Computed effects of side-chain swaps in a nanobody against an alphaproteobacterial nucleoside triphosphate pyrophosphatase

The target is a nucleoside triphosphate pyrophosphatase from Alphaproteobacteria; the chain shown may be one domain of it. The binder is a nanobody of 113 residues. Both are numbered sequentially along the chains below.

Target sequence: MGAMLILASSSATRKALLDKAGLPFTAVPAALDERAIEAEAVAAGADGRDVALLLARHKAEAVSNSYAGRLVIGADQTLSLGLELLHKPGSREEAVEQLERLRAKTHRLHAAVTLVRDGILLWSDVQTAELTMRDFSPEERDAVLALEGDSILSSVGGYRLEGPSIRLFETVSGDYFTILGLPLLPLLAALRDLAPDILQQGNAL

Starting binder sequence: DVQLQASGGGSVQAGGSLRLSCVASQNIFPKYSTGWYRQVPGSQRERVALIIHGISLSAGSVEGRFTISRDNAKNSIYLQMNNLKPEDSAVYYCRAVGRGDYWGQGTQVTVSS

A model of the two together, with the target as the first chain:
Amino acid sequence: MGAMLILASSSATRKALLDKAGLPFTAVPAALDERAIEAEAVAAGADGRDVALLLARHKAEAVSNSYAGRLVIGADQTLSLGLELLHKPGSREEAVEQLERLRAKTHRLHAAVTLVRDGILLWSDVQTAELTMRDFSPEERDAVLALEGDSILSSVGGYRLEGPSIRLFETVSGDYFTILGLPLLPLLAALRDLAPDILQQGNAL
Amino acid sequence: DVQLQASGGGSVQAGGSLRLSCVASQNIFPKYSTGWYRQVPGSQRERVALIIHGISLSAGSVEGRFTISRDNAKNSIYLQMNNLKPEDSAVYYCRAVGRGDYWGQGTQVTVSS
Repeated sequence: MGAMLILASSSATRKALLDKAGLPFTAVPAALDERAIEAEAVAAGADGRDVALLLARHKAEAVSNSYAGRLVIGADQTLSLGLELLHKPGSREEAVEQLERLRAKTHRLHAAVTLVRDGILLWSDVQTAELTMRDFSPEERDAVLALEGDSILSSVGGYRLEGPSIRLFETVSGDYFTILGLPLLPLLAALRDLAPDILQQGNAL
Repeated sequence: DVQLQASGGGSVQAGGSLRLSCVASQNIFPKYSTGWYRQVPGSQRERVALIIHGISLSAGSVEGRFTISRDNAKNSIYLQMNNLKPEDSAVYYCRAVGRGDYWGQGTQVTVSS
């Protein structure tokens, strides 16, 4: 029997956040055509906040259909620069391009989280952080990328705030966990309200 | 061709409620991305609430106050607006986007302080 809590994500960062919070869970990736869903939403006027919430719900609902009685966490994070949404870089070269587009500008990260059981949305939240990058040099950028290695390809925007990429930033306004891709404090509050028994189960350390 | 008719606007004091309706001449809402948008003169239209693949989304500025819903039997979508604020004053438009892109004519909402 698996844990009562399911994370509908393959994200190593989100798994680590739940593990460090001591929550027992099973990770089950959701199979979605996220780019197709995003394109339809943007055509209807959805912004990055809308897209993050929509995708978080779709992921949780898709997984929930196979796990009756289980409480499923959906999550998604989008990056907006003005009206444009940026995505995970497909290569190191694309990561360089994204960092140059973000240089000396303010962008936003929108992180959405949902709780679904038996296909029914019980709760959702979306949090936004504002991040301003320094006017860094190509040398500074490349030094940071060398330290990060290929791990930045799994992160939207081509950076990981929890690592050497922090050197590229001037200011960060918003919750740290939101920036990492999961609004952890709102999620924990929702779990205390909706499913307190899950929090009594804790992972053994 | 598809026509959308928006109604339900009016004047209300801050803190009040209104319910907007949008009726389609054909049964398109189940197959289209649908929603409500608003415009203050001199500004671009801003998205207020959407239904995409059966999922309701609201702009952050109206989250918790506005609720979009759909009634397929009546070929209608609705916007329930609660706890209205003066900054909500605008012309509200319904829209359906899919194989076509259809807009309603708009309904004025005016919120006084």

Nothing here has been measured at the bench: the structures are computed, and each effect is called from a structure prediction model's own score for the interface.

In the starting model, the binder sits on a helical surface of the target interrupted by a short loop. Target Glu40 and Ala41 lie on one helical stretch, with Ala44 at its end; Gly45, Ala46 and Asp47 form the loop; Arg49, Leu54, Arg57 and His58 follow on helix. The site therefore mixes small nonpolar patches with charges of both signs. Most binder contacts come from CDR2: Leu50 rests against Ala46, Ile52 against Ala41 and Leu54, Ile55 against Leu54, Arg57 and His58, and Leu57 against Leu54. Binder His53 hydrogen-bonds to Glu40, and the backbone of Ser58 hydrogen-bonds to Arg49. From the framework, Tyr37 hydrogen-bonds to the backbone of Ala44, Arg47 forms salt bridges with Asp47 and Asp50, and Glu63 pairs with Arg49. Each mutant below is built on the running best at that point.

1. The first swap is L57K, in CDR2. In the starting binder, Leu57 lies against target Leu54. Mutant: L57K; predicted classification: strongly affinity-reducing. The model finds no placement of the mutant that can be trusted, so no new contacts can be read. Putting a charged lysine where a leucine met a leucine is a likely cause. The starting binder remains the running best.

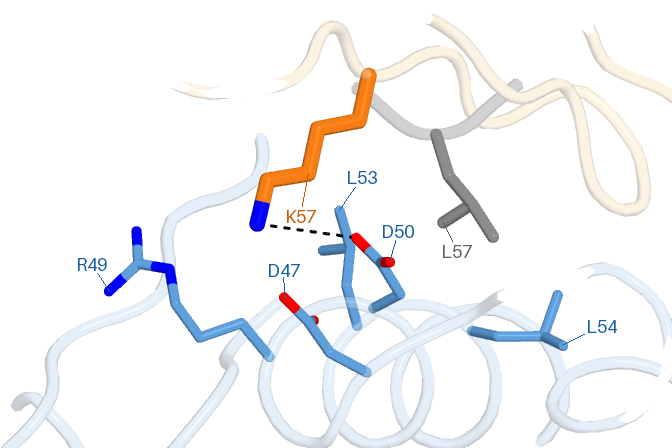
Close-up of L57K with target residues Asp47, Arg49, Asp50, Leu53 and Leu54; the old side chain is gray, the new one orange and the target's residues blue. Here and below, any dashes link polar atoms that lie close in one sampled model; some don't hold up in repeat predictions, and the text doesn't count them.

2. The next swap is H53I, also in CDR2. His53 hydrogen-bonds to target Glu40 and lies against Glu40 and His58. Scoring H53I suggests much poorer predicted binding to the target. Again the modelled interface is too uncertain to read. Isoleucine cannot hydrogen-bond through its side chain, which probably leaves Glu40 without a partner. The swap is dropped.

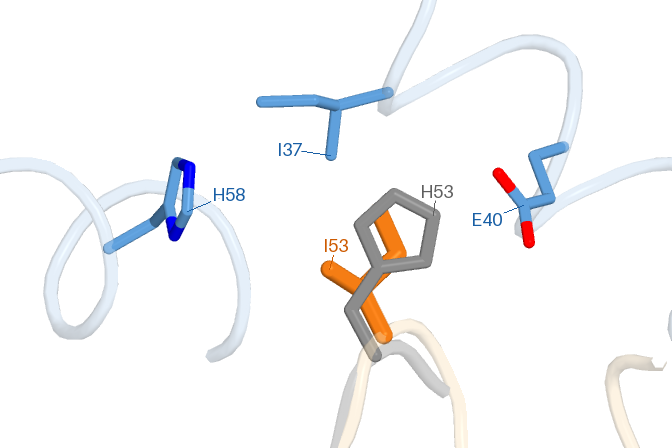
Close-up of H53I with target residues Ile37, Glu40 and His58.

3. S58K changes the CDR2 residue whose backbone hydrogen-bonds to target Arg49. If you make S58K in this binder, predicted binding to the target goes up, by a plain margin. Lys58 only grazes Asp50, the backbone bond to Arg49 is no longer seen, and binder Glu63 loses its salt bridge with Arg49. The listed contacts do not explain the gain, though lysine's positive charge near Asp50 may contribute. S58K is carried forward.

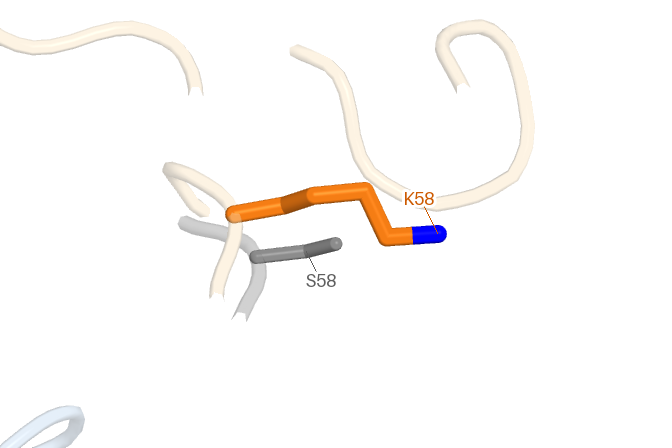
Close-up of S58K; no target residue is close enough to be drawn.

4. The mutant S33G/L50V/R95K spans all three CDRs. In the running best, Ser33 has slight contact with target Glu40 and Ala44, Leu50 rests against Ala44 and Ala46, and Arg95 hydrogen-bonds to the backbone of Ala43. The binder bearing S33G/L50V/R95K is predicted to engage the target far less tightly than the running best does. No dependable pose emerges, and with three swaps made together the fault cannot be assigned to one. None is kept.

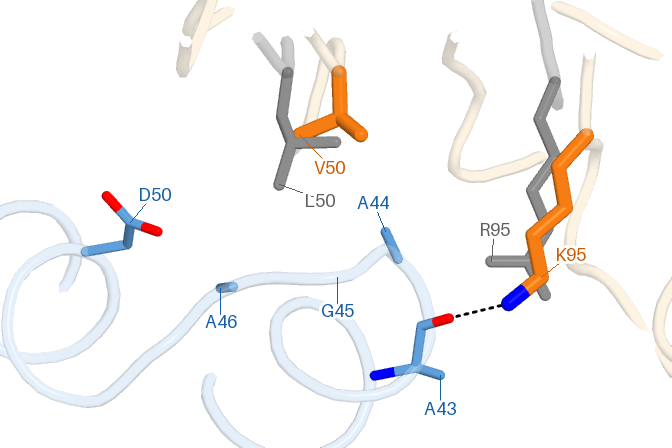
Close-up of L50V and R95K with target residues Ala43, Ala44, Gly45, Ala46 and Asp50.

5. L50I replaces the CDR2 leucine that rests against target Ala44 and Ala46 with its isomer. L50I in the binder, when compared with the running best, produces looser predicted binding, a plain loss. Ile50 still meets both alanines, and binder Arg47 even gains a hydrogen bond to the backbone of Gly45. The contacts do not account for the loss; a poorer fit of the branched side chain is possible. Leu50 stays.

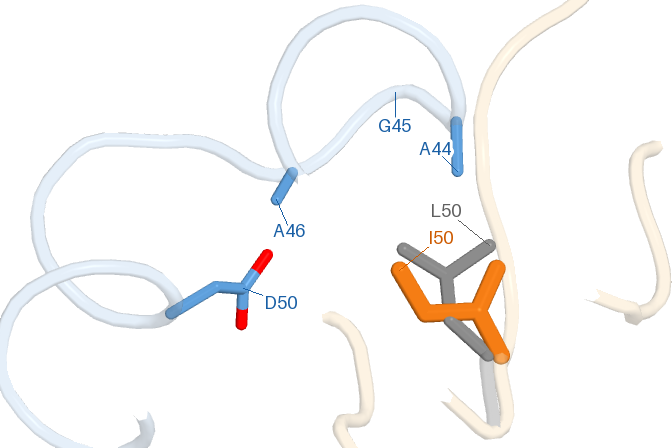
Close-up of L50I with target residues Ala44, Gly45, Ala46 and Asp50.

6. H53T/I55P/L57F alters three CDR2 positions. His53 hydrogen-bonds to target Glu40 and also touches His58; Ile55 lies against Leu54, Arg57 and His58; Leu57 lies against Asp50 and Leu53. Mutant: H53T/I55P/L57F; predicted classification: strongly affinity-reducing. The model does not commit to a binding pose. Proline's rigidity may disturb the loop, but the three swaps are not separated here. The running best is unchanged.

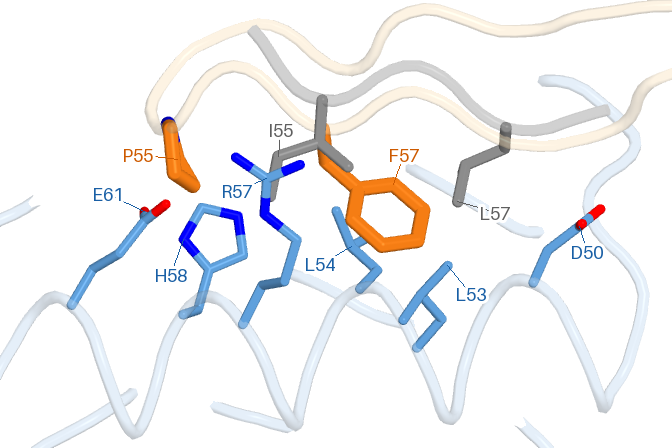
Close-up of L57F and I55P, the mutant laid onto the running best's pose, with target residues Asp50, Leu53, Leu54, Arg57, His58 and Glu61.

7. L50A/L57F/K58F is another CDR2 triple. Leu50 rests against target Ala44 and Ala46, Leu57 against Asp50 and Leu53, and Lys58 grazes Asp50. Scoring L50A/L57F/K58F suggests much poorer predicted binding to the target. Phe57 reaches Asp50, Leu53 and Leu54, but Ala50 and Phe58 hold no steady contact. Binder Ile52 gains Ala44 and His53 gains Leu54, while His53 leaves His58, Tyr37 loses its hydrogen bond to the Ala44 backbone, and Arg47 its salt bridge with Asp47. Alanine is probably too small to fill leucine's place, though the swaps' shares are unknown. All three are dropped.

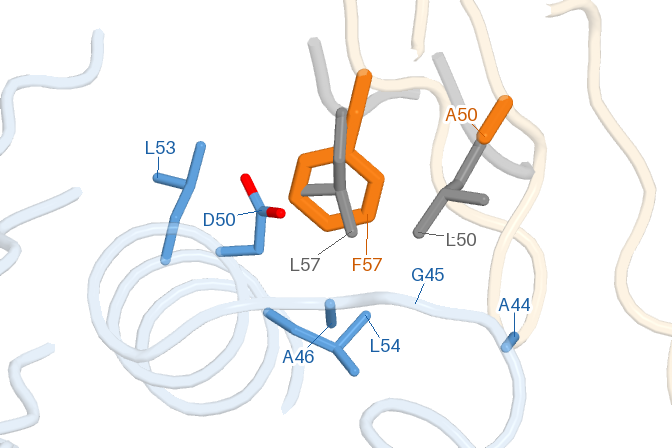
Close-up of L57F and L50A with target residues Ala44, Gly45, Ala46, Asp50, Leu53 and Leu54.

8. H53R returns to the CDR2 histidine that hydrogen-bonds to target Glu40 and touches His58. If you make H53R in this binder, predicted binding to the target goes up, again plainly. Arg53 forms a salt bridge with Glu40 and lies against Ile37 and His58, and binder Ile52 now touches Glu40 too. The likely reason is charge: arginine is positive and Glu40 negative. H53R joins S58K in the running best.

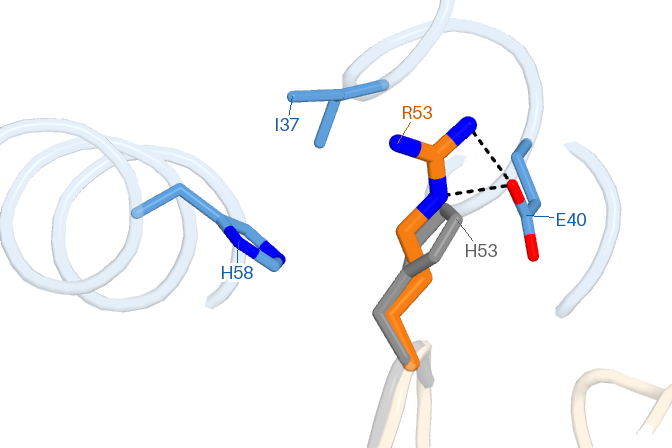
Close-up of H53R with target residues Ile37, Glu40 and His58.

9. I52V trims a CDR2 side chain that lies against target Glu40, Ala41 and Leu54. The binder bearing I52V is predicted to engage the target about as tightly as the running best does. Val52 keeps all three contacts, and binder Leu50 adds Ala44. Valine is slightly smaller but equally nonpolar, which probably explains the even result. The running best keeps Ile52.

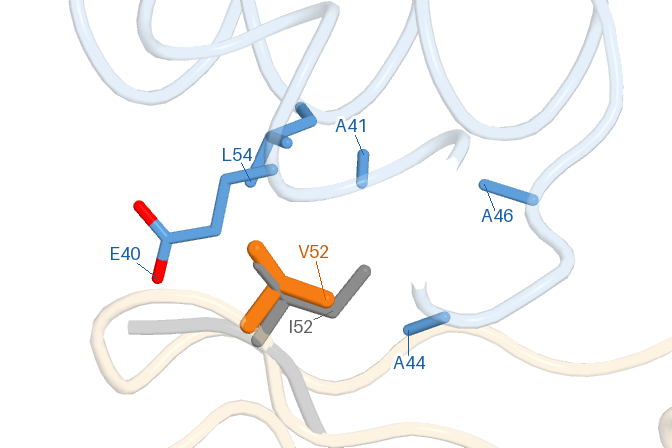
Close-up of I52V with target residues Glu40, Ala41, Ala44, Ala46 and Leu54.

10. S33P changes a CDR1 serine that now hydrogen-bonds to target Glu40. S33P in the binder, when compared with the running best, produces roughly equivalent predicted binding. Pro33 lies against Glu40 without that bond, and binder Ile52 loses its touch on Glu40. The serine's hydrogen bond seems to be worth little here, perhaps because Arg53 already pairs with Glu40. Ser33 is retained.

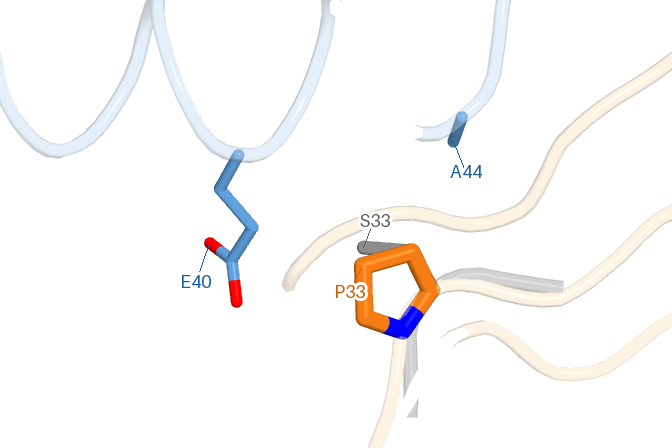
Close-up of S33P with target residues Glu40 and Ala44.

11. R53D reverses the charge at the CDR2 arginine, which forms a salt bridge with target Glu40 and lies against Ile37 and His58. Mutant: R53D; predicted classification: strongly affinity-reducing. Asp53 hydrogen-bonds to His58 and rests against it, but sits close to Glu40, and binder Ile52 no longer touches Glu40. Repulsion between two negative charges is the likely reason. Arg53 stays.

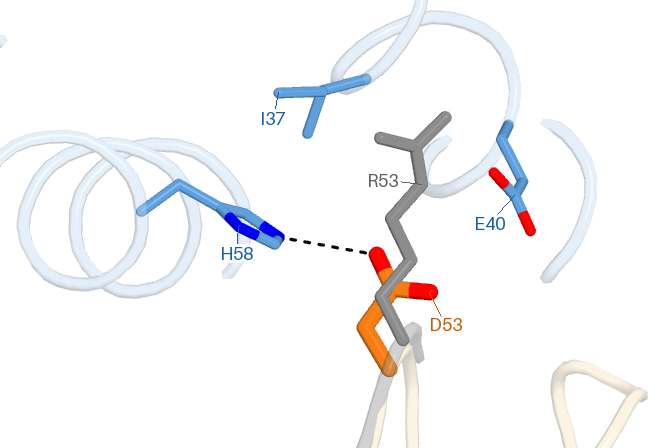
Close-up of R53D with target residues Ile37, Glu40 and His58.

12. L50P/I52A/L57G strips bulk from three CDR2 positions. Leu50 rests against target Ala46, Ile52 against Glu40, Ala41 and Leu54, and Leu57 against Asp50. Scoring L50P/I52A/L57G suggests much poorer predicted binding to the target. The mutant has no placement firm enough to interpret. Losing so much nonpolar surface at once probably hurts, but no single swap can be blamed. The running best stands.

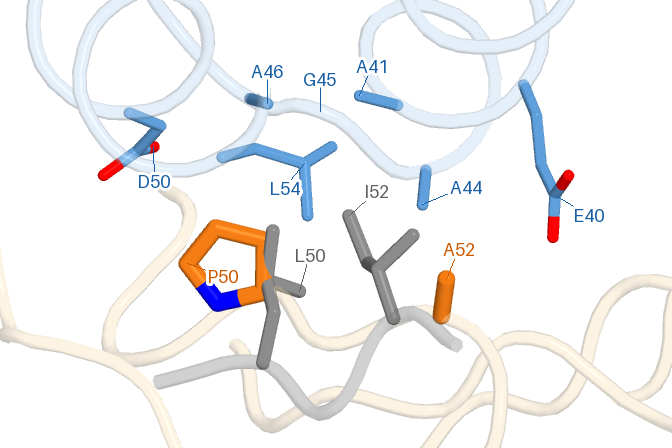
Close-up of I52A and L50P, the mutant laid onto the running best's pose, with target residues Glu40, Ala41, Ala44, Gly45, Ala46, Asp50 and Leu54.

13. S33A/K58Y/R99G touches CDR1, CDR2 and CDR3. Ser33 hydrogen-bonds to target Glu40, the backbone of Lys58 hydrogen-bonds to Arg49, and Arg99 has no steady contact. If you make S33A/K58Y/R99G in this binder, predicted binding to the target stays about where it was. Ala33 has only marginal contact with Glu40 and Ala44, Tyr58 brushes Asp50, Gly99 touches nothing steadily, and binder Leu50 gains Ala44. Small losses and gains may cancel, so the swaps are not shown to be neutral one by one. None is carried forward.

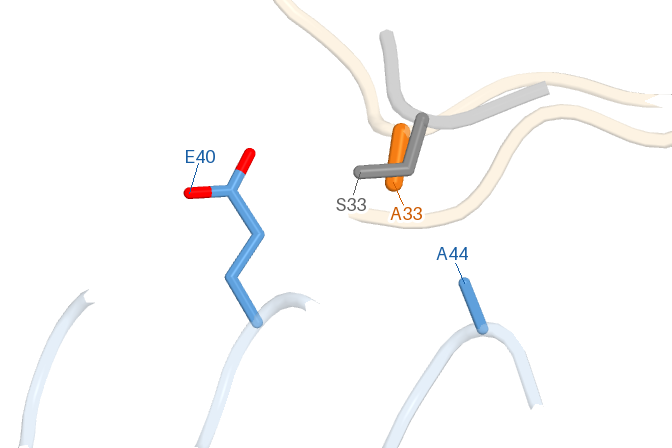
Close-up of S33A with target residues Glu40 and Ala44.

14. I52V/I55T/K58Y combines three CDR2 swaps. Ile52 lies against target Glu40, Ala41 and Leu54, Ile55 against Leu54, Arg57 and His58, and the backbone of Lys58 hydrogen-bonds to Arg49. The binder bearing I52V/I55T/K58Y is predicted to engage the target more tightly than the running best does, by a plain margin. Val52 keeps its contacts, Thr55 keeps Leu54 and Arg57 but leaves His58, Tyr58 lightly meets Arg49 and Asp50, and binder Leu50 gains Ala44. I52V alone made little difference, so the gain probably needs I55T, K58Y or the combination; the contacts do not say which. All three are carried forward, with Tyr58 replacing Lys58.

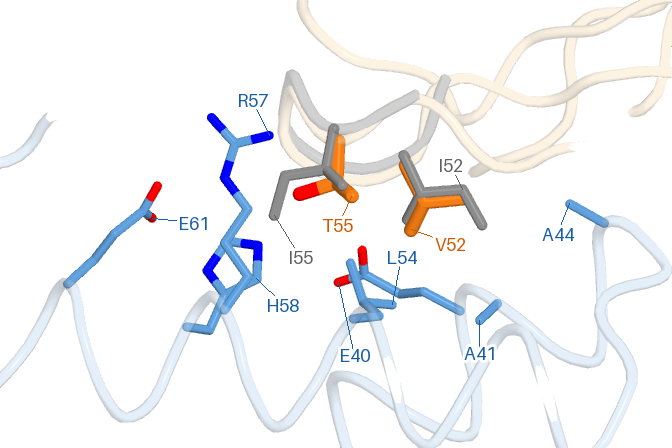
Close-up of I52V and I55T with target residues Glu40, Ala41, Ala44, Leu54, Arg57, His58 and Glu61.

15. L50T puts a short polar side chain where CDR2 Leu50 rests against target Ala44 and Ala46. L50T in the binder, when compared with the running best, produces looser predicted binding, a plain loss. Thr50 just reaches Ala44. Binder Arg47 gains contact with Gly45 and a hydrogen bond to its backbone but loses the salt bridge with Asp47, and Leu57 loses Leu53. Threonine probably offers too little nonpolar surface to the alanines. Leu50 stays.

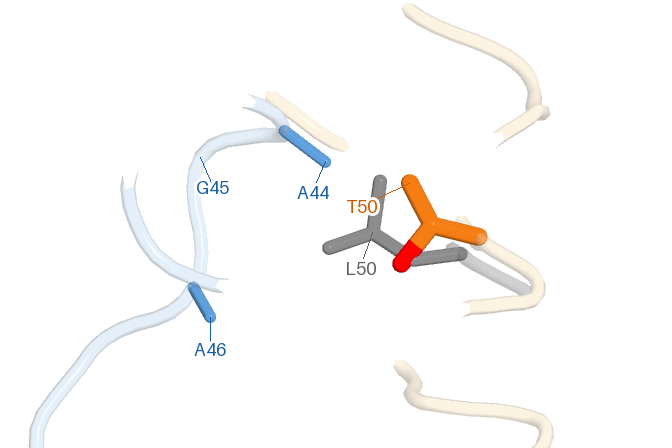
Close-up of L50T with target residues Ala44, Gly45 and Ala46.

16. L50M/R53L/G54Q changes three CDR2 residues. Leu50 rests against target Ala44 and Ala46; Arg53 forms a salt bridge with Glu40, touches Ile37 and His58, and hydrogen-bonds to His58 through its backbone; Gly54 grazes Arg57. Mutant: L50M/R53L/G54Q; predicted classification: strongly affinity-reducing. Met50 keeps only Ala44, Leu53 touches Ile37, Glu40 and Leu54, and the backbone of Gln54 hydrogen-bonds to Arg57. Leucine cannot pair with Glu40's charge, a likely part of the loss, but the swaps are not separated. The running best is unchanged.

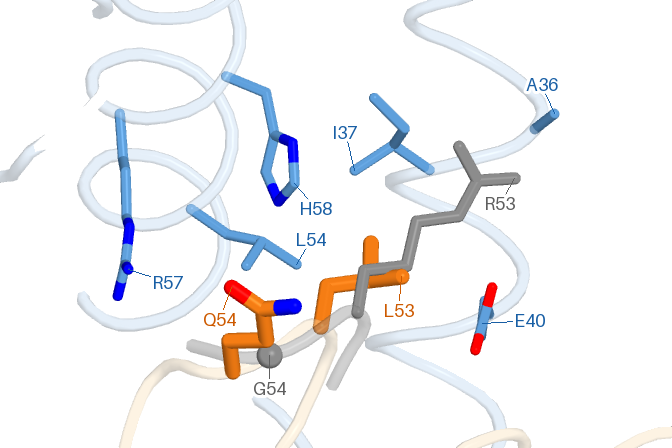
Close-up of R53L and G54Q with target residues Ala36, Ile37, Glu40, Leu54, Arg57 and His58.

17. R53I tests the same CDR2 arginine alone, with its salt bridge to target Glu40, its contacts with Ile37 and His58, and its backbone hydrogen bond to His58. Scoring R53I suggests much poorer predicted binding to the target. Ile53 keeps the contacts and the backbone bond but not the salt bridge. In CDR3, binder Arg95 loses its hydrogen bond to the Ala43 backbone and Val97 its contact with Ala44. The missing positive charge beside Glu40 is the likely root. Arg53 stays.

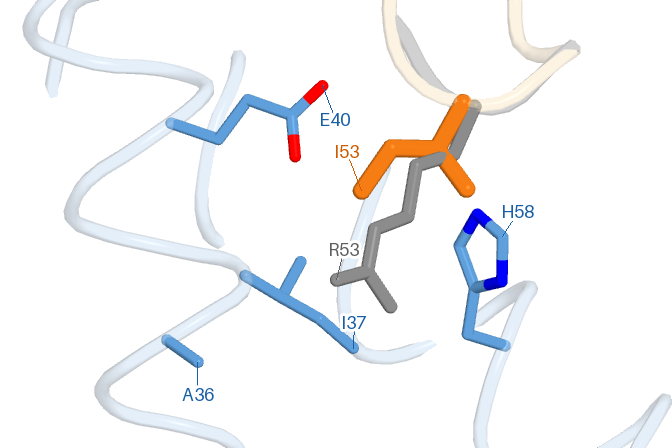
Close-up of R53I with target residues Ala36, Ile37, Glu40 and His58.

The overall best is the mutant from paragraph 14, which differs from the starting binder by I52V/H53R/I55T/S58Y. Its predicted binding is far better than the start's, and its modelled interface is confident.

Final binder sequence: DVQLQASGGGSVQAGGSLRLSCVASQNIFPKYSTGWYRQVPGSQRERVALIVRGTSLYAGSVEGRFTISRDNAKNSIYLQMNNLKPEDSAVYYCRAVGRGDYWGQGTQVTVSS

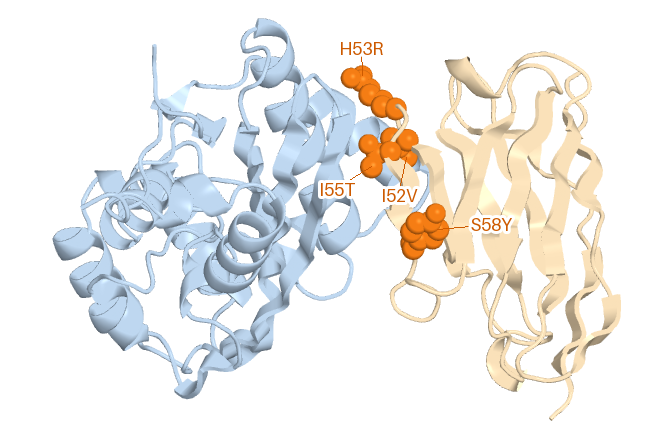
The whole final complex, with the target pale blue, the binder pale orange and the side chains that differ from the start shown as orange spheres.

Taken together, the predictions favor a binder that sets a positive charge against target Glu40 and nonpolar side chains against the alanines and leucines around it. Position 53 carries the clearest lesson: arginine improves on histidine, while isoleucine and aspartate, each tested alone, cost a great deal. Position 50 favors leucine against Ala44 and Ala46; isoleucine and threonine are each worse alone, and valine, alanine, proline and methionine appear only in losing groups. Position 57 favors leucine near Asp50 and Leu53. Lysine there is a large loss, whereas phenylalanine and glycine were tried only in company.

Other positions are more forgiving. Valine serves about as well as isoleucine at 52, and proline about as well as serine at 33. Threonine at 55 and tyrosine at 58 belong to the best design, but their separate shares are unknown; lysine at 58 also improves on the original serine. The remaining framework and CDR3 contacts, from Tyr37, Arg47, Glu63, Arg95 and Val97, are reasonable to keep, though none has been tested alone. What the predictions advise against is a negative or uncharged side chain facing Glu40, a charge at position 57, and replacing Leu50.